Q: The target is the Kringle domain of human Factor VII-activating protease: DCYVGDGYSYRGKMNRTVNQHACLYWNSHLLLQENYNMFMEDAETHGIGEHNFCRNPDADEKPWCFIKVTNDKVKWEYCDVSAC

The starting antibody Fv, numbered sequentially along each chain, is: VH: QVQLVQSGAEVKKPGASVKVSCKASGYTFTDSVIHWVRQAPGQGLEWMGRIRPKDGFAKYAPRLQDRVTMTRDTSTSTVYMELSSLRSEDTAVYYCARPDSDDGTIAYWGQGTTVTVSS VL: DVVMTQSPLSLPVTLGQPASISCKSSQSLQLFPARVSLNWFQQRPGQSPRRLIYEISNLDSGVPDRFSGSGSGTDFTLKISRVEAEDVGVYYCMQKFNNLYTFGQGTRLEIK

Predicted structure:
């Protein structure tokens, strides 16, 4: 399980960050105020749906996901997936 | 310790190209992207883009994407930034920089390379 | 395009006095956007930039605690509680948003 390029096209099932934190689901209520979630325009085109898999919808350097910090706060981290 | 050592100063004429090198040491070269940032005399910092050394994948600032090319040579642990169609406003100090591995924010900087574009 | 506007552009300060530098983003931050990162850099005369603060308020390793960062929305501030001679230089804010990096135009801090 690896990504090509920056991982914009990554559609694998990695769901943990490099720090071993579990990724939030893209339809989590915690993400409703974020720029990236299941309800964003063209979510499916970016590989975003009802799952917690790492994605790269904004073409950062590698796939990432949101993680929960508190019941009302999230952050993001790069995922534990390697370039091919 | 992380070190980024850049090539020496360059003087160029308008319309020419310049290629600046950045040799990395003190870490595994393929583990981190390298950014390029420039600073015109008396002006602020401008992000130019980044390159991933592992496969050469690069992303450029929109204002520069038609004139900038970034490449690397993994055998020498060196990245390159080439800027074409030079103009007088491209006169600047050009820095390579590496992010902190933990937060992805630019943290380690090269010493800078002065590029002067004059007729 | 995101524009980061700093004020003042020139900041003469008496040794031992506080200093405050403002950075304003042209892009309004949406409520709770975790993907937006605001950072501060210092560039001493003749040197490369140095990171001071990441993610609005976290001091980088080795940065004296007289430096602090704060802010939200579009307005961010770097403060130096007591300016020392070694603080002379230019200070930049930087925003990472949607994978683009944008610096403010810089604030030159000088000892009066």
């Amino acid at each position: 399980d690896c990504y090509v390029g920056d991982g914009y096209s990554y559609r694998g099932k990695m769901n943990r960050t490099v720090n071993q934190h579990a990724c939030l689901y893209w339809n989590s209520h915690l993400l409703l105020q974020e720029n990236y979630n299941m309800f964003m325009e063209d979510a499916e085109t970016h590989g975003i749906g009802e799952h917690n898999f790492c994605r790269n919808p904004d073409a950062d350097e590698k796939p990432w996901c949101f993680i929960k910090v508190t019941n009302d706060k999230v952050k993001w981290e790069y995922c534990d997936v390697s370039a091919c | 310790q992380v070190q980024l050592v850049q090539s020496g100063a360059e003087v160029k004429k308008p319309g020419a190209s310049v290629k600046v090198s950045c040799k990395a040491s003190g870490y595994t070269f393929t583990d981190s992207v390298i950014h390029w940032v420039r600073q015109a005399p008396g002006q602020g910092l401008e992000w130019m883009g980044r390159i991933r050394p592992k496969d050469g994948f690069a992303k450029y600032a929109p204002r520069l994407q038609d004139r900038v090319t970034m490449t690397r040579d993994t055998s020498t642990s060196t990245v390159y930034m080439e800027l074409s169609s030079l103009r007088s406003e491209d006169t600047a100090v050009y820095y390579c920089a590496r992010p902190d591995s933990d937060d992805g924010t630019i943290a380690y900087w090269g010493q800078g390379t002065t590029v002067t574009v004059s007729s | 395009d995101v524009v980061m506007t700093q004020s003042p552009l020139s900041l003469p300060v008496t040794l031992g006095q506080p200093a405050s530098i403002s950075c304003k983003s042209s892009q309004s931050l949406q409520l709770f956007p975790a993907r937006v990162s605001l950072n501060w850099f210092q560039q001493r005369p003749g040197q490369s930039p140095r990171r001071l603060i990441y993610e609005i308020s976290n001091l980088d390793s080795g940065v004296p605690d007289r430096f602090s960062g704060s802010g939200s929305g579009t307005d961010f501030t770097l403060k130096i509680s007591r300016v020392e001679a070694e603080d002379v230089g230019v200070y930049y804010c930087m925003q990472k948003f949607n994978n683009l990096y944008t610096f403010g135009q810089g604030t030159r801090l000088e000892i009066k």

A: All the structures and effects on binding discussed here are computed, not measured.

Q: What does light-chain P33E+A34H do?

A: It is predicted to bind worse than the starting design, which remains the incumbent. In CDR-L1, light-chain A34 rests against target F66 and V74 and hydrogen-bonds through its backbone to target E34, which light-chain P33 grazes. The candidate has no reliable pose, so crowding by histidine or repulsion between glutamates is only a guess.

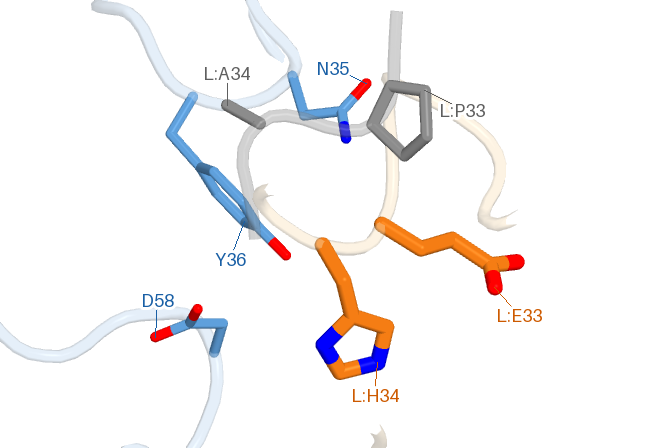
Light-chain P33E+A34H near target N35, Y36 and D58, with the old binder laid onto the new pose, old side chains gray, new ones orange and target residues blue. Each close-up shows one of several predicted models, with close polar atoms joined by dashes; a bond that most other predictions lack is treated as absent in the text.

Q: How about heavy-chain K59M with light-chain N99T?

A: Predicted affinity is about the same, so neither is kept. Heavy-chain position 59 only skims the target as either lysine or methionine. Light-chain N99 lies against target A59 and D60, and threonine retains just the A59 contact. Elsewhere, gains and losses may offset each other.

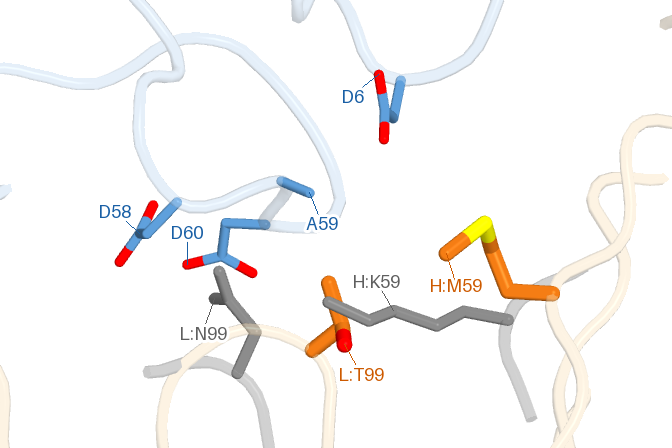
Heavy-chain K59M and light-chain N99T with target D6, D58, A59 and D60.

Q: And heavy-chain F57S?

A: This candidate is a poorer predicted binder. The CDR-H2 phenylalanine covers target G5 and D6, where glycine's lack of a side chain lets a flat ring approach the backbone. Serine is probably too small to supply that surface, though its pose is too uncertain to confirm this.

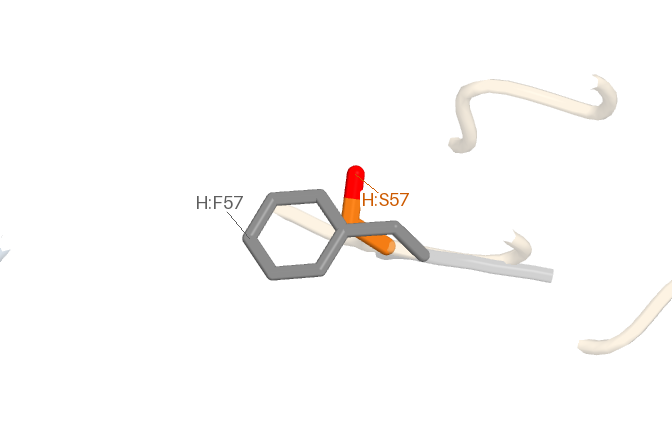
Heavy-chain F57S, with the old binder superimposed on the new pose and no target residue near enough to draw.

Q: What happens with light-chain K96H?

A: It is expected to reduce affinity. The CDR-L3 lysine forms a salt bridge with target D60 and a hydrogen bond to target Y78. Histidine is shorter and mostly uncharged, so it plausibly cannot maintain the bridge. No dependable pose emerges to show what it does instead.

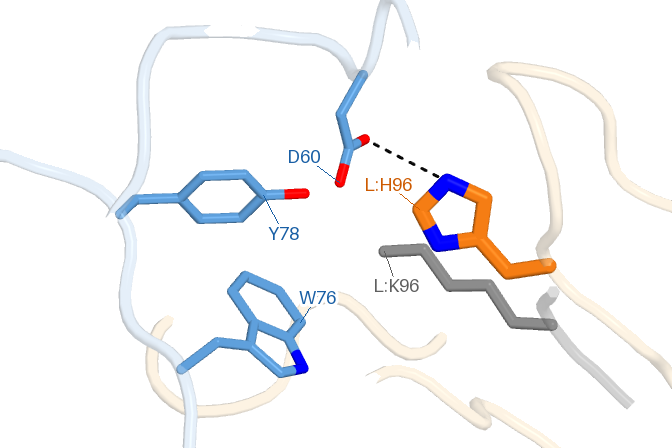
Light-chain K96H with target D60, W76 and Y78.

Q: How does light-chain N98E+N99G compare?

A: It is predicted to bind far better and becomes the incumbent. Light-chain N98 gives up a hydrogen bond to target Y36, and light-chain N99 its packing against target A59 and D60. Both replacements merely brush target D58 and A59, while heavy-chain R52 gains contact with target A83. These contacts do not explain so large a gain. Glycine may let CDR-L3 settle more comfortably, but neither mutation can be credited alone.

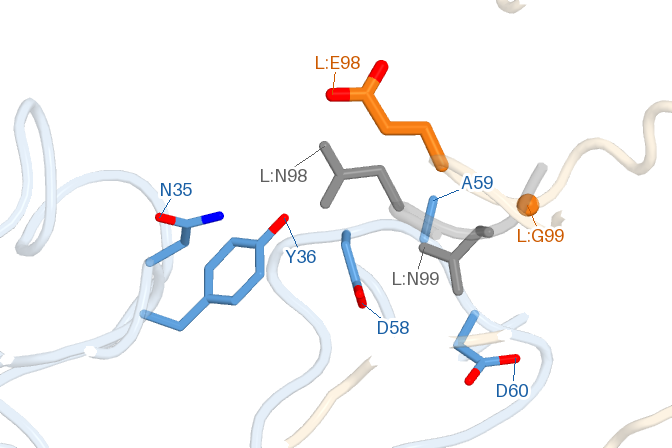
Light-chain N98E+N99G with target N35, Y36, D58, A59 and D60.

Q: On that background, what about light-chain L29Y+Q30H?

A: Predicted binding is essentially unchanged, and the incumbent stays. Light-chain position 29 remains at the fringe of target N35. Light-chain Q30 already lies against that asparagine; histidine adds a hydrogen bond to it and spreads onto target Q33 and E34. Packing against target D60 and E61 is lost elsewhere, perhaps cancelling the benefit.

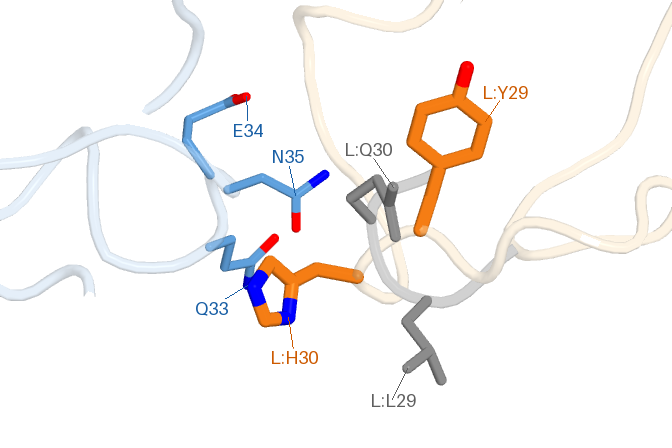
Light-chain L29Y+Q30H with target Q33, E34 and N35.

Q: What is the effect of light-chain P33Y?

A: Predicted affinity stays level, so proline is retained. Where proline only grazes target E34 and N35, tyrosine packs against both and against target Q33. Covering this polar loop may return little more than the cost of displacing its water.

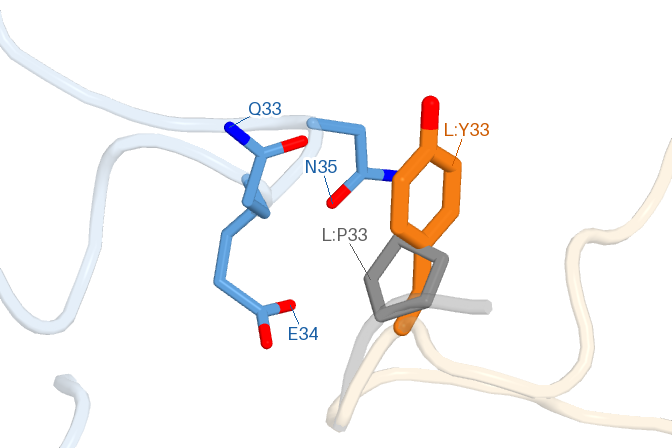
Light-chain P33Y with target Q33, E34 and N35.

Q: And heavy-chain V33F?

A: This is a better predicted binder, and the mutation is carried forward. Both valine and phenylalanine at this CDR-H1 position sit against target E61. With the larger ring, that glutamate also gains a hydrogen bond from heavy-chain H35 and a salt bridge from heavy-chain R50, while light-chain E55 packs against target W76. The ring may help hold the glutamate among its polar partners.

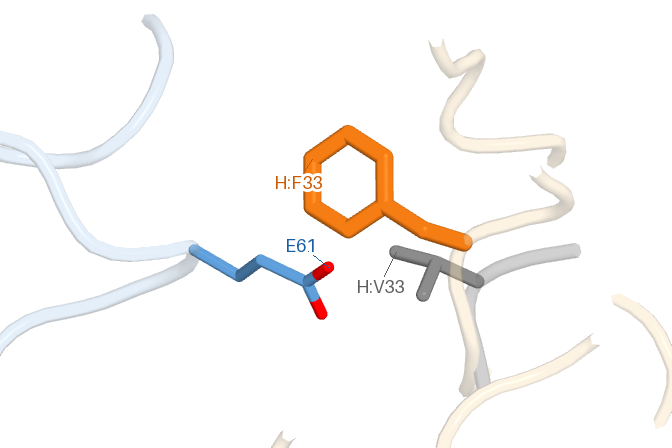
Heavy-chain V33F with target E61.

Q: What comes of light-chain P33R+E98Q?

A: Predicted affinity is far lower. Arginine reaches target Q33 and hydrogen-bonds to its backbone, replacing proline's slight contact with target E34. Light-chain position 98 still only skirts target D58 and A59. Despite some new contacts elsewhere, heavy-chain H35 loses its bond to target E61, light-chain E55 its bond to target W76, and light-chain R35 its packing against target D60. Those losses may be the cause, but either mutation could be responsible.

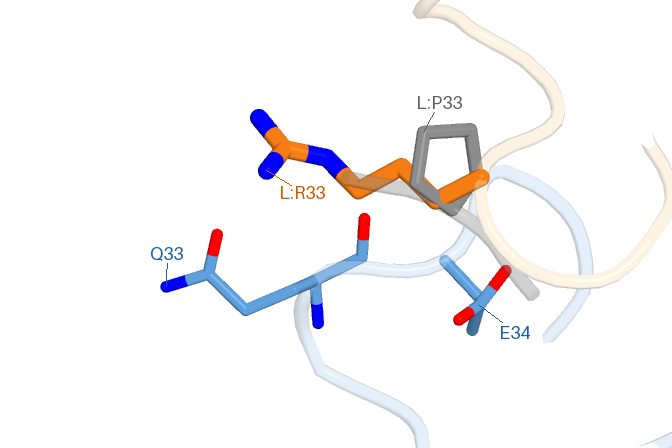
Light-chain P33R with target Q33 and E34.

Q: How does light-chain F32I fare?

A: It is predicted to bind about as well as the incumbent and is not adopted. Phenylalanine hardly reaches target E34, whereas isoleucine settles among target Y36, D58, W64 and F66. A branched hydrophobic side chain suits that largely aromatic surface, so the contacts leave the flat result unexplained.

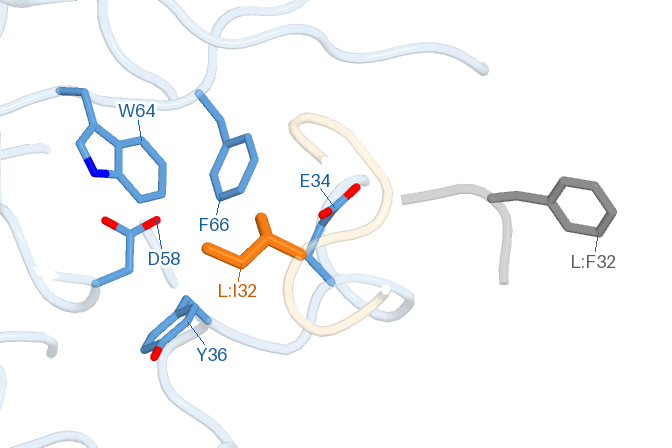
Light-chain F32I with target E34, Y36, D58, W64 and F66, the old binder overlaid on the new pose.

Q: What about heavy-chain D102I with light-chain A34N?

A: Together they are expected to reduce affinity. Heavy-chain position 102, in CDR-H3, stays at the margin of target W76 and Y78. Light-chain A34 has a backbone hydrogen bond to target E34 and touches target V74; asparagine also bonds to the former and packs against both. Light-chain E55, however, loses its packing against target W76. Alongside light-chain A34H, this hints that a small residue fits best, though neither mutation appears alone.

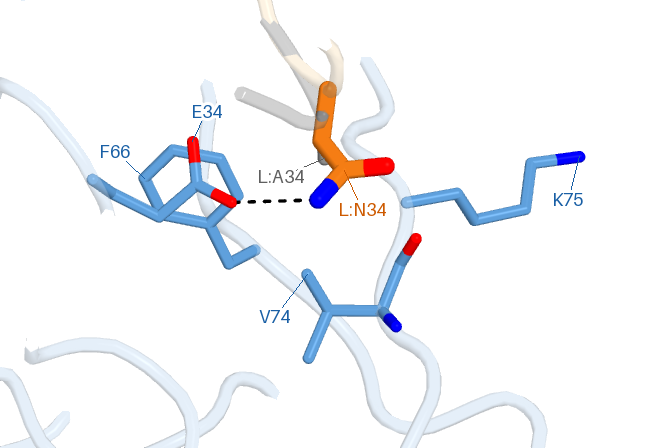
Light-chain A34N with target E34, F66, V74 and K75.

Q: And light-chain R35N+K96Y?

A: The candidate is a far poorer predicted binder. Light-chain R35 forms salt bridges with target D58 and D60 and lies against target W64 and W76, an acidic and aromatic pocket well suited to arginine's flat, charged tip. Light-chain K96 also pairs with target D60. Removing both positive charges probably leaves those aspartates without partners, although the new pose cannot be trusted.

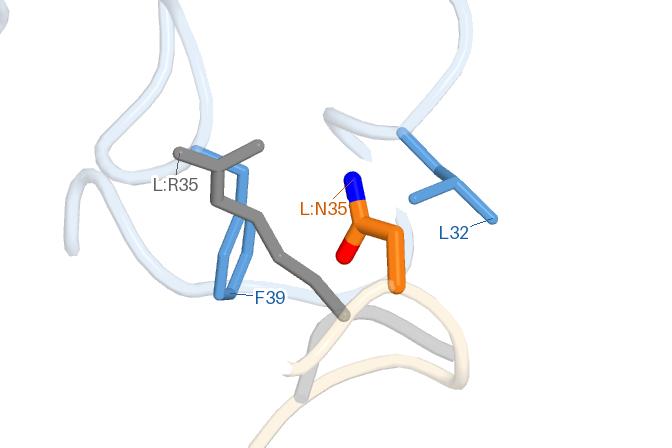
Light-chain R35N with target L32 and F39, the old binder placed onto the new pose.

Q: What does heavy-chain F57Y with light-chain L59R give?

A: There is no real change in predicted affinity, and neither is kept. Tyrosine covers target G5 and D6 just as phenylalanine does, which, given the serine result, suggests that the ring is what matters. Light-chain position 59, in CDR-L2, makes no consistent contact with either side chain.

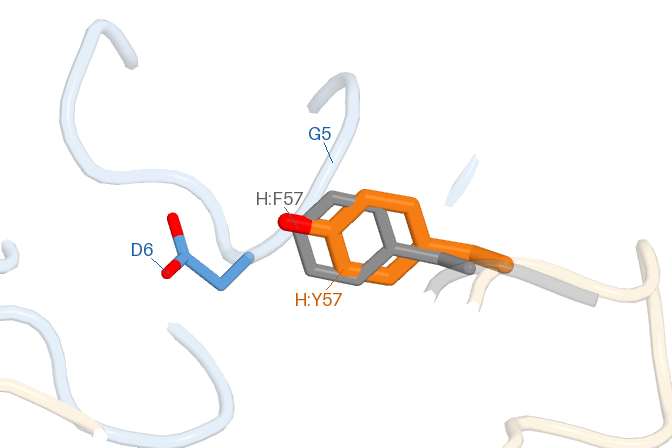
Heavy-chain F57Y with target G5 and D6.

Q: How about light-chain L31N?

A: It is a comparable predicted binder, so leucine stays. A glancing contact with target Q33 gives way to a hydrogen bond to target N35. That bond uses the binder's backbone, so the new amide side chain may contribute little.

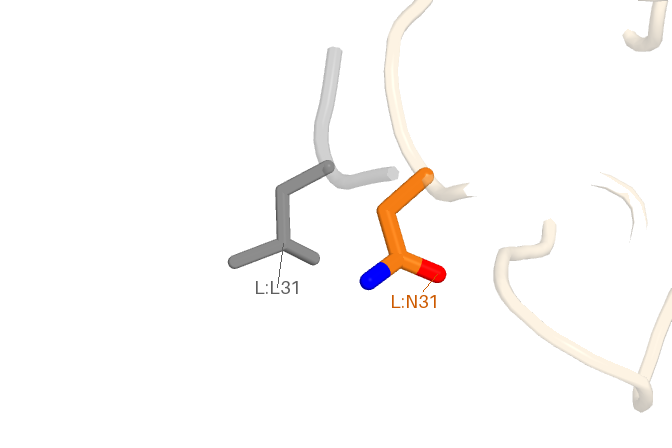
Light-chain L31N, with no target residue close enough to be shown.

Q: What happens with heavy-chain R52N and light-chain F32I together?

A: Predicted affinity is higher, and both join the incumbent. Asparagine preserves arginine's hydrogen bond to the backbone of target G5 but gives up its contact with target A83. Nearby, heavy-chain F33 gains packing against target D6, heavy-chain R50 a bond to the backbone of target A59, and heavy-chain K54 contact with target C84. Light-chain position 32 goes from grazing target E34 to no lasting contact. Since light-chain F32I alone is neutral, the shorter heavy-chain residue may be letting its neighbors close in, though the two mutations could cooperate.

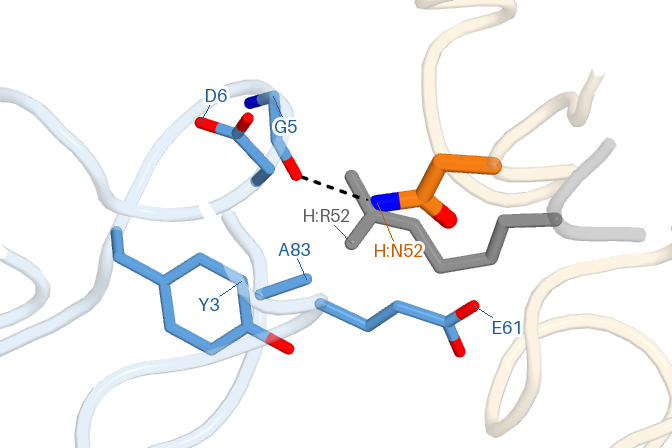
Heavy-chain R52N with target Y3, G5, D6, E61 and A83.

Q: From there, what does heavy-chain D102N do?

A: It leaves predicted binding much as it is and is not retained. Both side chains only skim target W76 and Y78, with asparagine also brushing target V18. The charge at this peripheral position seems to matter little.

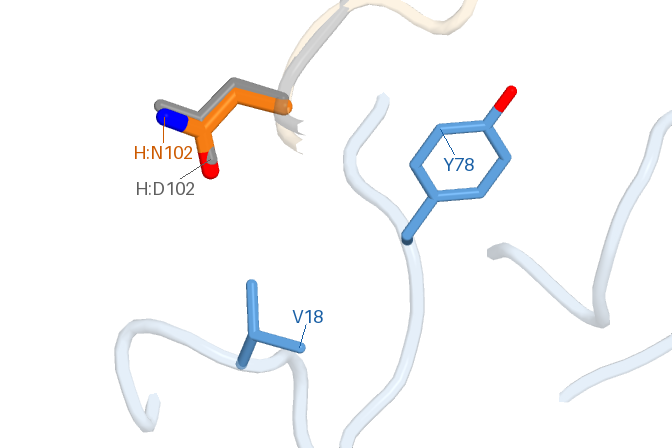
Heavy-chain D102N with target V18 and Y78.

Q: And light-chain P33R+R35L?

A: This pair is predicted to bind worse. Leucine does not hold the pocket that light-chain R35 occupies. The new light-chain R33 enters instead, forming salt bridges with target D58 and D60 among target Y36, W64, F66 and W76. The exchange appears to have a price: light-chain A34 loses contact with target V74, and light-chain E55 its hydrogen bond to target W76.

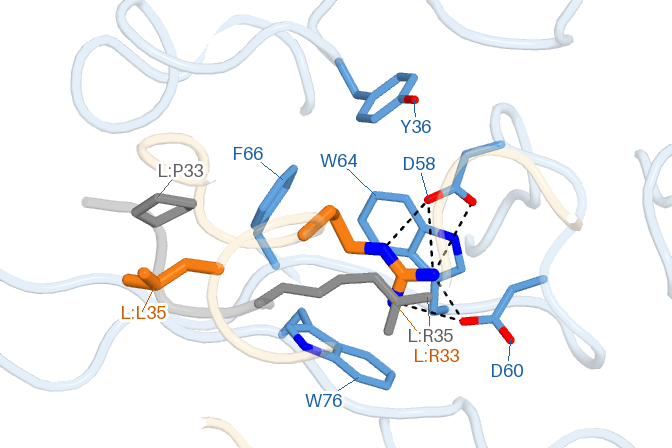
Light-chain P33R+R35L with target Y36, D58, D60, W64, F66 and W76, the old binder overlaid on the new pose.

Q: What about light-chain Q30D?

A: Expected affinity is about equal, so the incumbent stands. Glutamine has no persistent target contact in this background, and aspartate only approaches target Q33, E34 and N35, none of which offers it a positive partner.

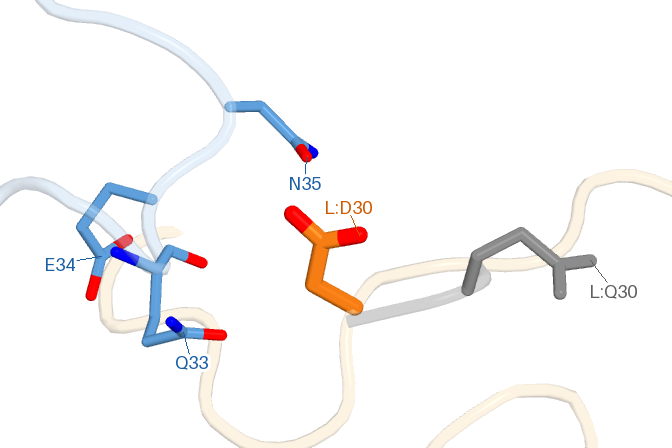
Light-chain Q30D with target Q33, E34 and N35.

Q: How does light-chain R35L do by itself?

A: It is predicted to bind far worse. Leucine packs against target Y36, W64, F66 and W76, but cannot replace arginine's salt bridges to target D58 and D60. Filling the pocket is apparently not enough without a positive charge. That also fits the milder loss with light-chain P33R+R35L, where another arginine supplies one.

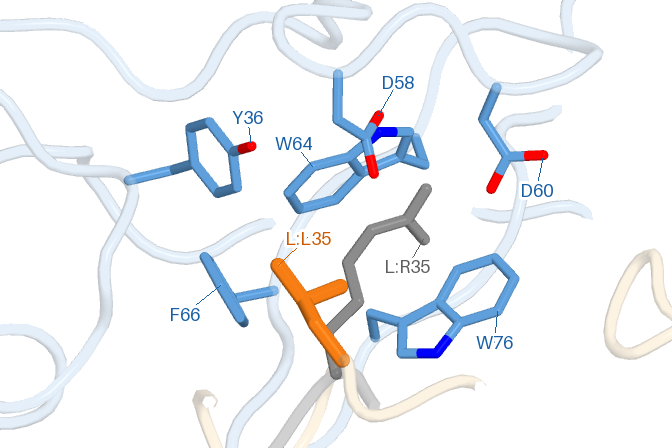
Light-chain R35L with target Y36, D58, D60, W64, F66 and W76.

Q: Which design comes out best overall?

A: The incumbent carrying heavy-chain V33F+R52N and light-chain F32I+N98E+N99G, which is predicted to bind far better than the starting design and has a confidently modelled interface. Its sequence is: VH: QVQLVQSGAEVKKPGASVKVSCKASGYTFTDSFIHWVRQAPGQGLEWMGRINPKDGFAKYAPRLQDRVTMTRDTSTSTVYMELSSLRSEDTAVYYCARPDSDDGTIAYWGQGTTVTVSS VL: DVVMTQSPLSLPVTLGQPASISCKSSQSLQLIPARVSLNWFQQRPGQSPRRLIYEISNLDSGVPDRFSGSGSGTDFTLKISRVEAEDVGVYYCMQKFEGLYTFGQGTRLEIK

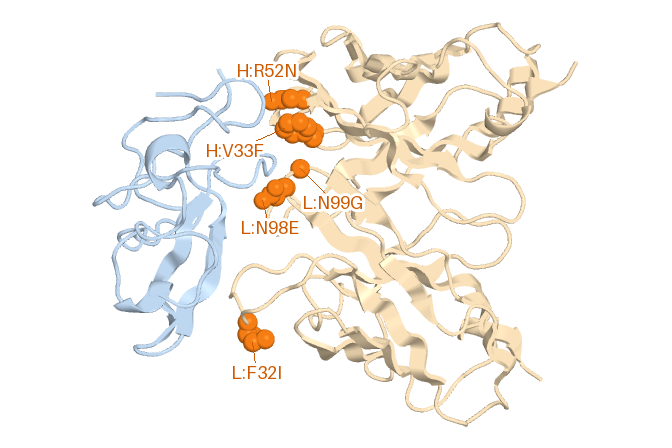
The whole final complex, with the target pale blue, the binder pale orange and the side chains that differ from the start as orange spheres.

Q: What does this target want from a binder?

A: Above all, the predictions favor positive charge at its acidic, aromatic pocket. Light-chain R35 pairs with target D58 and D60 while lying against target W64 and W76. Light-chain K96 also bridges to target D60, light-chain E55 bonds to target W76, and the small light-chain A34 fits against target F66 and V74.

Around target G5, D6 and E61, they favor aromatic rings at heavy-chain positions 33 and 57, supported by the charge of heavy-chain R50 and hydrogen bonds from heavy-chain H35 and the compact heavy-chain N52. In CDR-L3 they favor light-chain E98 and G99 as a pair, with the glycine backbone bonding to that of target D58 in the final model.

They argue against removing the charge at light-chain position 35 or 96, shrinking heavy-chain F57 to serine and, less certainly, enlarging light-chain A34. Extra contact with the target loop from Q33 to N35 brings no clear predicted gain, so it is not worth disturbing the pocket or the network around target E61 to obtain it.